# A minibinder against a carbohydrate-binding domain-containing protein

The target is a carbohydrate-binding domain-containing protein from the PVC group of bacteria, possibly a single domain of it. The starting design is a 91-residue minibinder.

Target sequence: MKKESPNHIVIPYVNGVPDHSFWGCVSAQGLGYSADVSGVPRETAEVRFAWNACGLFVRAALEDSFVVASDRRNEQLHFETGDVFELFVKPPSDDYYWEMYATPFGNKSTLFFPREREGMTVENFLRDHSFHGLEVAAEITDSGWSAEMLVPARELTTFGAEWTAGTEWTVLCGRYNYNNDKRMDPELSMWPRVSKTNYHLTAEYALLVLGEGE

Starting design: FNEKLFNPEIVEIFLKMEPLMRKLYKKFKNNPDFREIKRLYVAAKDFEEAEELEEKVEDFVENSDEVDEEGREILEEFLELIEELKEALEK

Co-folded model of the target and the binder:
């Protein structure tokens, strides 16, 4: 059996802004339930990654039969207000990490976790730790929605981590998928499939190696 | 996305700014005015935003009690790179 590590991938370099043709050539990673939940999500999603000197590019394609999107504001707890795609990024050797949101209307939020947040709420993190450089584009489609994100290298490198070919980073992608207008019982799926339904299990994140290129 | 940001000249300027921002963050991370500078640095995409960044850094150098000689030297080097960035963004 070929030994593969689906949680350890090399992501391609992109020259300039990735277009639809470029994304079509990038391997997708599928979201699933956490490892302690059997079965497959009722509605699936795929994510693709690329990089260049400007930052990390992410494209998500999400099946969604009932898109729930009511909040048109940035820097909100979007998982409380509707469907959301969530991206977590962490350097492998450090304890700090980022959490970022994209919504079906293209709204975005950013949070920074400096290892501990004892005594602080998520609202305090939004107020004090937003970096405002995240780029998001989203589109509602016939089968659901898609999102593209650019996480700026300027944010990723501020605290000493490197952003060059061959460097290692860790990530998790997740979603909250509401299928009713009462915003109850969202379907939660993620990549990589962590041991429990908890997107903050940073030790279990997937390893991304920035591929060779320009 | 702003395609100018992928211009090699602009990318090179940001790469030079990166080690300076690391030093500045270590010195000033608890200062609210500096946190605004950091946000502007991360978000700058065009000439107007680069001018806003420059203005905030100039104000910080002139008005902050926390800026010592070492901090001033790093901030002045950072300002030189912002001027280069503005020139590159005008092209």
């Amino acid at each position: 059996m070929k030994k593969e590590s689906p949680n350890h991938i090399v992501i391609p370099y992109v020259n300039g802004v990735p277009d639809h043709s470029f994304w079509g050539c990038v391997s997708a990673q599928g979201l699933g339930y956490s490892a302690d939940v059997s079965g497959v999500p009722r509605e699936t999603a795929e994510v693709r990654f690329a990089w260049n000197a400007c930052g990390l590019f992410v494209r998500a394609a999400l099946e969604d039969s009932f898109v729930v999107a009511s909040d048109r504001r940035n820097e909100q707890l979007h998982f409380e207000t509707g469907d959301v795609f969530e991206l977590f990024v962490k350097p492998p050797s450090d304890d700090y990490y980022w959490e970022m949101y994209a919504t079906p209307f293209g709204n975005k939020s950013t949070l920074f976790f400096p290892r501990e947040r004892e005594g602080m709420t998520v609202e305090n993190f939004l107020r004090d730790h937003s970096f405002h450089g995240l780029e998001v584009a989203a589109e509602i489609t016939d089968s659901g929605w898609s999102a593209e994100m650019l996480v700026p290298a300027r944010e990723l490198t501020t605290f000493g981590a490197e952003w060059t070919a061959g460097t290692e980073w860790t990530v998790l992608c997740g979603r909250y998928n509401y299928n009713n207008d009462k915003r109850m019982d969202p379907e939660l799926s993620m990549w990589p499939r962590v041991s429990k339904t908890n997107y903050h299990l940073t030790a279990e994140y997937a390893l991304l190696v920035l591929g060779e290129g320009e | 996305f702003n395609e100018k940001l992928f211009n090699p000249e602009i990318v090179e300027i940001f790469l030079k700014m990166e080690p300076l921002m690391r030093k500045l963050y270590k010195k000033f991370k608890n200062n609210p005015d500096f946190r605004e500078i950091k946000r502007l640095y991360v978000a700058a995409k065009d000439f107007e935003e680069a001018e806003e960044l420059e203005e905030k850094v100039e104000d910080f150098v002139e008005n902050s009690d926390e800026v010592d000689e070492e901090g001033r030297e790093i901030l002045e080097e950072f300002l030189e790179l912002i001027e280069e960035l503005k020139e590159a963004l005008e092209k």

All structures here are predictions, and outcomes reflect interface scores computed from them, not measured binding.

The binder's N-terminal loop lays Phe1 and Phe6 on a largely nonpolar target patch around Val17 and Phe57. From helix 1, Phe14, Glu18, Arg22 and Tyr25 run along the target from Arg154 to Ala161. In helix 2, Lys38 forms a salt bridge with target Glu155, Arg39 rests on His132, and the backbones of Tyr41 and Val42 hydrogen-bond to Arg154. In the following loop, Lys45 pairs with target Glu135.

Each round mutates the reference, the best design so far, and is compared with it. Mutations are always in the binder, and residues numbered above 91 always belong to the target.

## The two helices and the loop after them

Round 1 changes Ala43 to Gly and scores level with the reference. Both residues only graze target His132, Gly133 and Arg154, so the methyl group seems to contribute little. The reference stays.

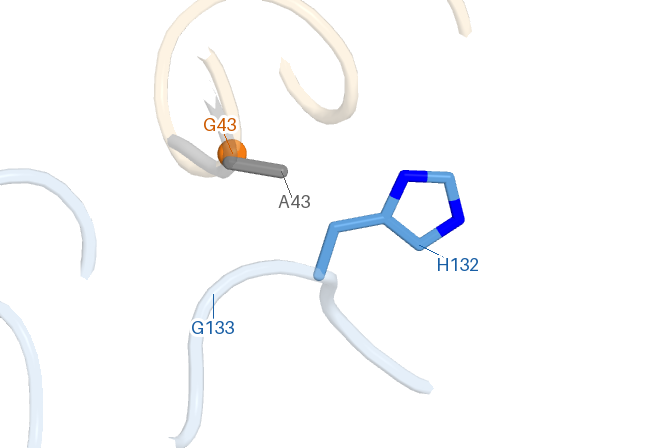
Ala43 to Gly near target His132 and Gly133, with the old side chain gray, the new orange and target residues blue. In every panel, a dashed line is a polar contact in that particular model; some don't hold up in repeat predictions, and the text doesn't count them.

Round 2 combines Glu3 to Gly, Tyr25 to Phe and Lys38 to Ile, and falls far below the reference. The complex cannot be modelled with confidence. Glu3 has no steady contact to lose, but Tyr25 lies on Thr158 and Phe159, and Lys38 pairs with Glu155. Isoleucine cannot make that salt bridge, a plausible cost that this round does not isolate.

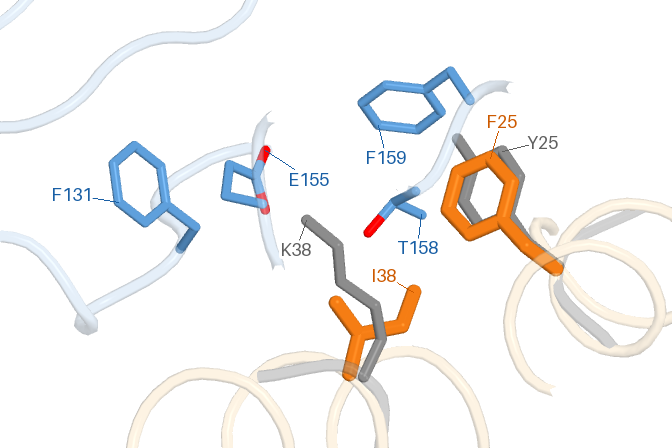
Tyr25 to Phe and Lys38 to Ile, overlaid near target Glu155, Thr158 and Phe159.

Arg22 to Trp, Tyr41 to Phe and Lys45 to Phe, in round 3, also score far below, and again no reliable placement emerges. In the reference, Arg22 hydrogen-bonds to the backbone of Thr157 and Ala161, Tyr41 lies against Arg154, and Lys45 pairs with Glu135. Trading charged hydrogen-bond donors for rings may be the problem, though any of the mutations could be responsible.

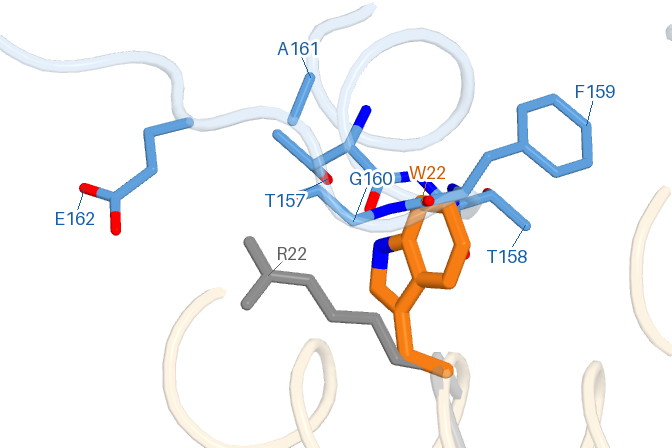
Arg22 to Trp, overlaid beside target residues Thr157 to Glu162.

Round 4 brings Ala43 to Gly, Ala44 to Ile and Asp65 to Glu, and scores above the reference. Gly43 still only brushes the target, position 44 gives up a backbone hydrogen bond to Arg154, and position 65 has no steady contact either way. Elsewhere, Arg22 gains packing on Thr157 and Arg39 a hydrogen bond to the Arg127 backbone, suggesting an indirect benefit. Gly43 alone made no difference, so Ile44 or Glu65 is probably involved. All three mutations carry forward in the new reference.

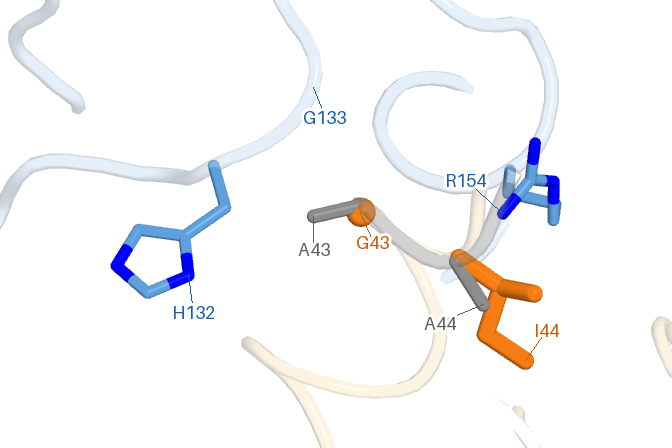
Ala43 to Gly and Ala44 to Ile beside target His132, Gly133 and Arg154.

## The N-terminal loop and the contacts around Arg154

With Leu5 to Phe, Tyr25 to Asp and Ile44 to Leu, round 5 lands far below the reference. The binder sits differently: Phe5 packs on Glu135 and Leu44 makes a backbone hydrogen bond to Arg154, while Asp25 has no steady contact. A short, charged side chain is probably a poor substitute for the ring that covered Thr158 and Phe159, although the effects are not separable.

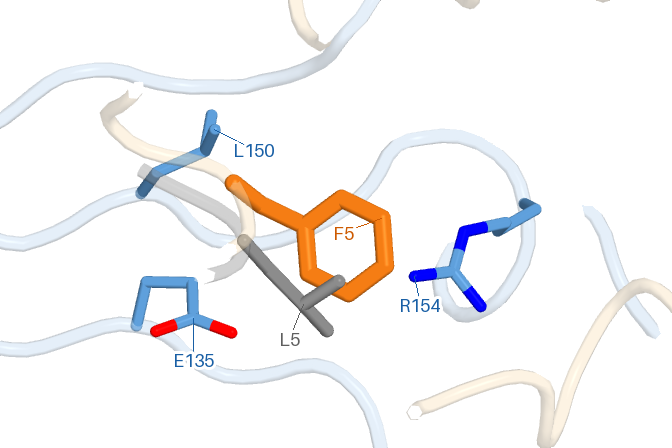
Leu5 to Phe, overlaid near target Glu135, Leu150 and Arg154.

Glu3 to Trp, alone in round 6, scores far below the reference. Glutamate just brushes target Val17, and tryptophan finds no steady partner. Arg39 also loses its bond to the Arg127 backbone, but these small changes do not explain so large a drop.

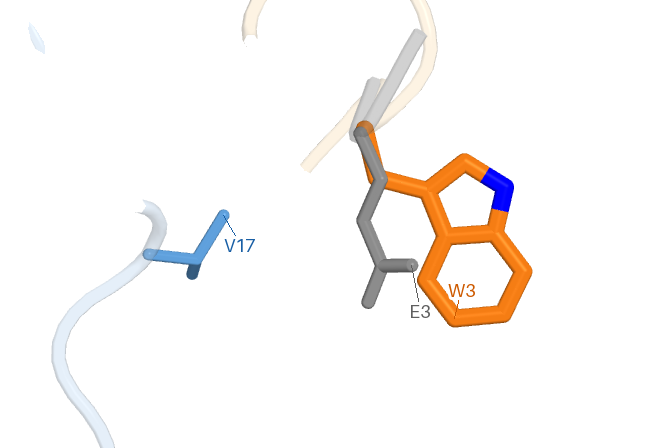
Glu3 to Trp near target Val17.

Round 7 makes Phe14 to Tyr, Glu18 to Phe and Val42 to Ile, and finishes far below. Tyr14 adds a hydrogen bond to Arg154, and Phe18 packs on Ala153 and Arg154 instead of Thr157. Ile42 keeps the backbone bond to Arg154 but loses valine's packing on Pro152 and Arg154, while Arg39 lets go of the Arg127 and Ser130 backbones. The larger residue at 42 may unseat helix 2, though it is not tested alone.

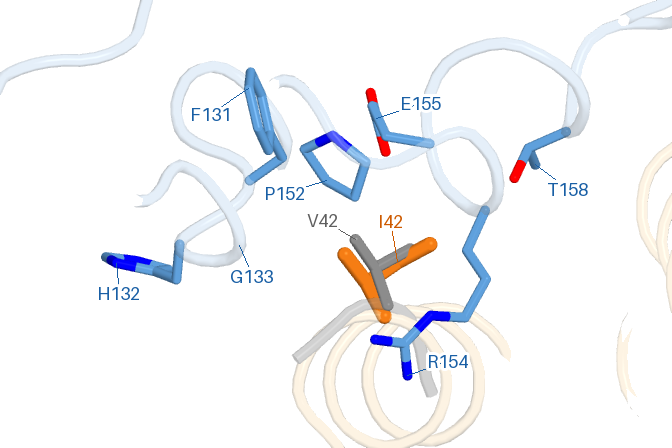
Val42 to Ile among target His132, Pro152, Arg154 and Glu155.

Phe6 to Tyr, Tyr41 to Ser and Val42 to Ile put round 8 far below the reference too. The binder shifts to another position, with Ile42 against target Tyr96, Phe112, Pro114 and Phe159. Tyr6 leaves the patch of target Gly16, Val17, Cys54 and Phe57, and Ser41 has no steady contact. Changing several packing residues at once seems to remove what held the original arrangement.

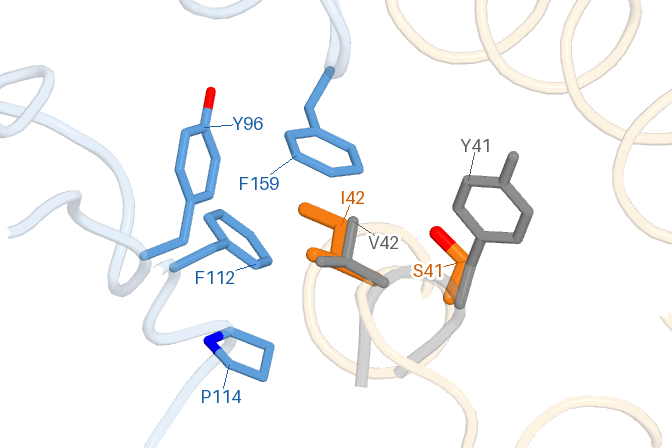
Val42 to Ile and Tyr41 to Ser, overlaid near target Tyr96, Phe112, Pro114 and Phe159.

Round 9, Tyr41 to Trp, scores below the reference. Tryptophan preserves both the packing and the backbone bond to Arg154, but Glu18 and Arg22 lose packing on Thr157, and Arg22 also slips off Gly160. The bigger ring may be nudging helix 1 away.

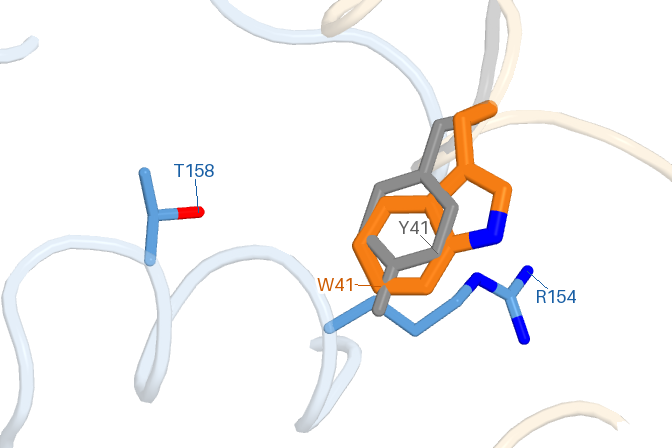
Tyr41 to Trp beside target Arg154 and Thr158.

In round 10, Val42 to Met scores far below, leaving no trustworthy model of the complex. Valine nestles among Pro152, Arg154 and Glu155. This single mutation suggests a tight site where hydrophobicity is not enough and a longer side chain does not fit.

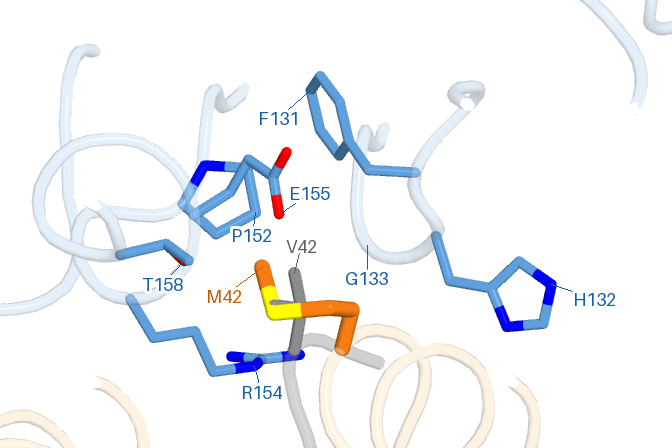
Val42 to Met among target His132, Pro152, Arg154 and Glu155.

Phe1 to Gly takes round 11 below the reference. The ring packs on target Val17, Phe57, Glu135, Glu148 and Leu150, and glycine keeps none of this. Arg22 also loses Gly160, and Arg39 its bond to Ser130. Even at the chain's end, the ring appears to be a useful anchor.

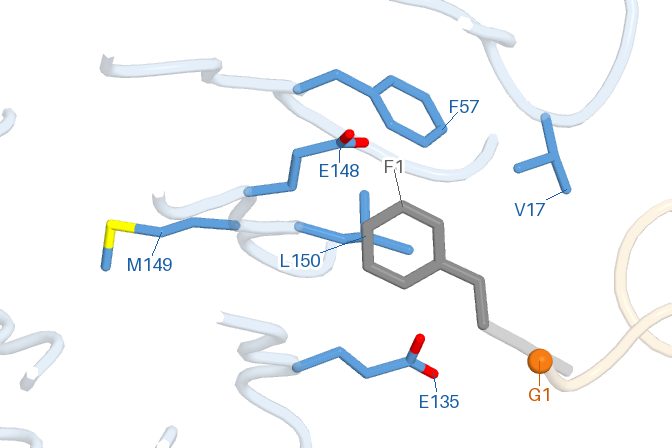
Phe1 to Gly at the target patch around Val17, Phe57 and Leu150.

## The contacts near His132, Ala153 and Cys54

Round 12 joins Glu18 to Arg, Arg39 to Lys and Val42 to Leu, and comes in below the reference. Arg18 adds hydrogen bonds to the backbone of target Ala53 and Trp163, and Phe6 gains packing on target Asn52. However, Lys39 keeps only the His132 packing, without arginine's bonds to Arg127 and Ser130. Leu42 trades Pro152 for His132 and loses the backbone bond to Arg154. The losses apparently outweigh the gains.

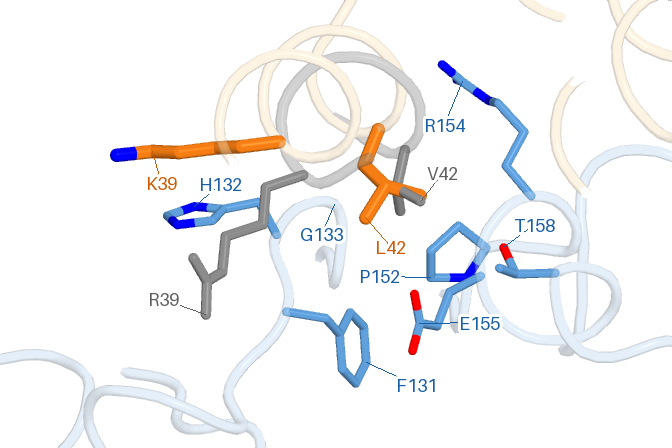
Val42 to Leu and Arg39 to Lys near target His132, Pro152, Arg154 and Glu155.

Tyr25 to Thr, Arg39 to Lys and Tyr41 to Trp leave round 13 far below. Thr25 reaches Phe159 but not Thr158. Lys39 gains a bond from its own backbone to His132, yet again misses Arg127 and Ser130, perhaps lacking the reach and multiple donors of arginine. Trp41 holds on to Arg154, and Glu18 gains a hydrogen bond to Thr157, but Arg22 loses packing on Thr157 and Thr158. Trp41 was already costly alone, and the other mutations probably add to that.

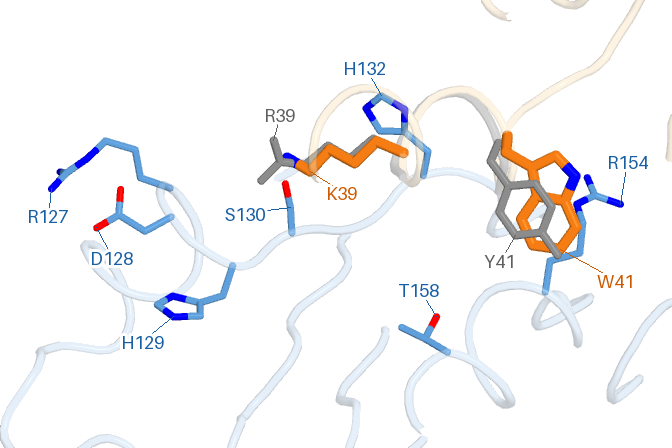
Arg39 to Lys and Tyr41 to Trp near target Arg127, Ser130, His132 and Arg154.

Round 14 changes Glu18 to Met and scores above the reference. The side chain moves from Thr157 onto Ala153 and Arg154. Leu15 now packs on target Ala53, and Arg22 exchanges packing on Thr157 and Thr158 for a hydrogen bond to the Ala161 backbone. A flexible nonpolar chain likely suits the alanine methyl and the arginine's hydrocarbon stem. Phe18 reached the same residues in round 7, but its companion mutations obscure its effect. Met18 joins the reference.

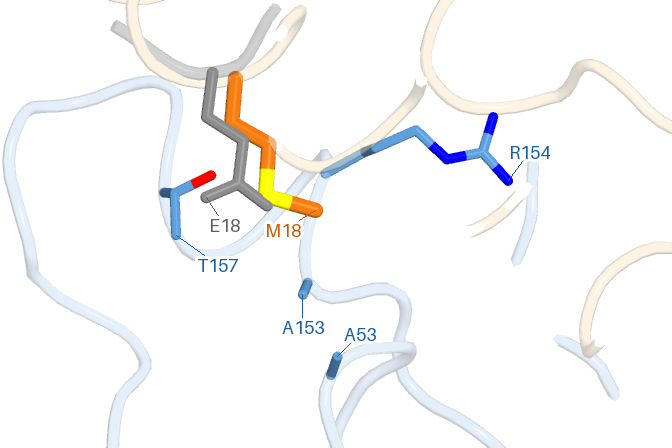
Glu18 to Met near target Ala53, Ala153, Arg154 and Thr157.

Leu5 to Met, in round 15, scores about even with the reference and is not kept. Leucine grazes target Cys54 and Arg154, and methionine only Cys54, so this mild swap at the rim changes little.

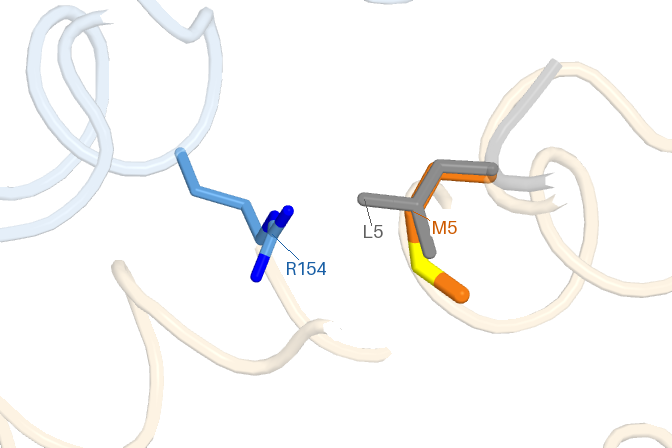
Leu5 to Met near target Arg154.

Met18 to Gln drops round 16 below the reference. Glutamine makes only glancing contact with Ala153, Arg154 and Thr157, and Arg22 loses its packing on Gly160. Since the two side chains are similar in length, methionine's nonpolar character is the likely advantage.

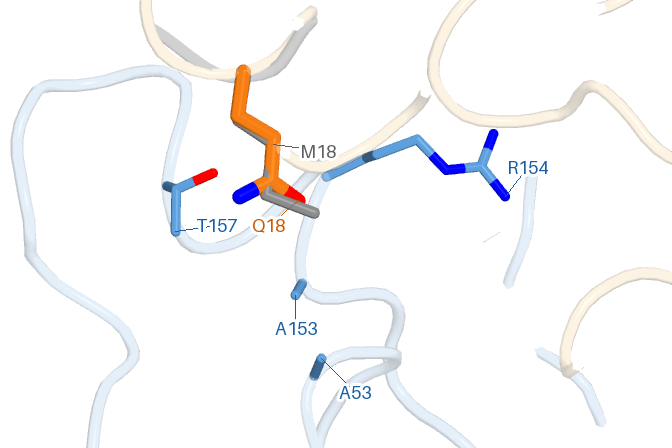
Met18 to Gln near target Ala53, Ala153, Arg154 and Thr157.

## What the target wants

The best design is the one from round 14, carrying Glu18 to Met, Ala43 to Gly, Ala44 to Ile and Asp65 to Glu. It scores far above the start, and its interface is predicted with confidence.

Final design: FNEKLFNPEIVEIFLKMMPLMRKLYKKFKNNPDFREIKRLYVGIKDFEEAEELEEKVEDFVENSEEVDEEGREILEEFLELIEELKEALEK

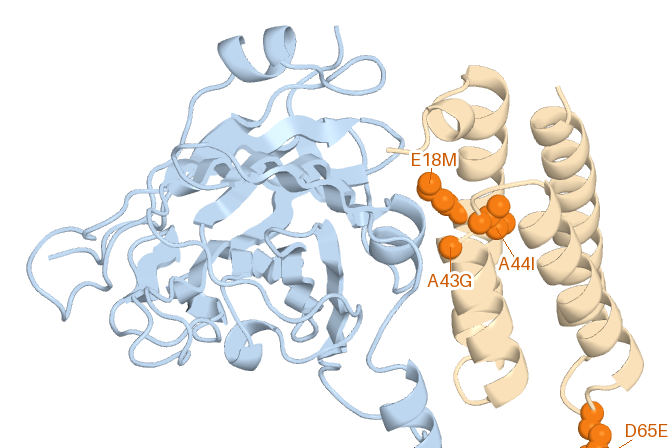
The final complex, with the target pale blue, the binder pale orange and side chains that differ from the start as orange spheres.

The predictions favor surrounding target Arg154 with nonpolar packing from Phe14, Met18, Tyr41 and Val42, plus backbone hydrogen bonds from the last two. Single mutations support compact valine at 42, tyrosine over tryptophan at 41, methionine over glutamate or glutamine at 18, and a ring over glycine at 1. Phe1 and Phe6 together cover the target's Val17 and Phe57 patch.

Around this core, the favored model has Tyr25 on Thr158 and Phe159, Arg22 and Arg39 bonding to target backbone, and salt bridges from Lys38 to Glu155 and Arg35 to Asp128. Support for these is less direct, because they were mutated only in combination or not at all.

The predictions argue against enlarging positions 41 or 42, stripping the ring from position 1, or placing tryptophan at 3. More tentatively, they disfavor shrinking Tyr25 or replacing the basic residues at the interface, while mild swaps at 5 and 43 appear to be tolerated.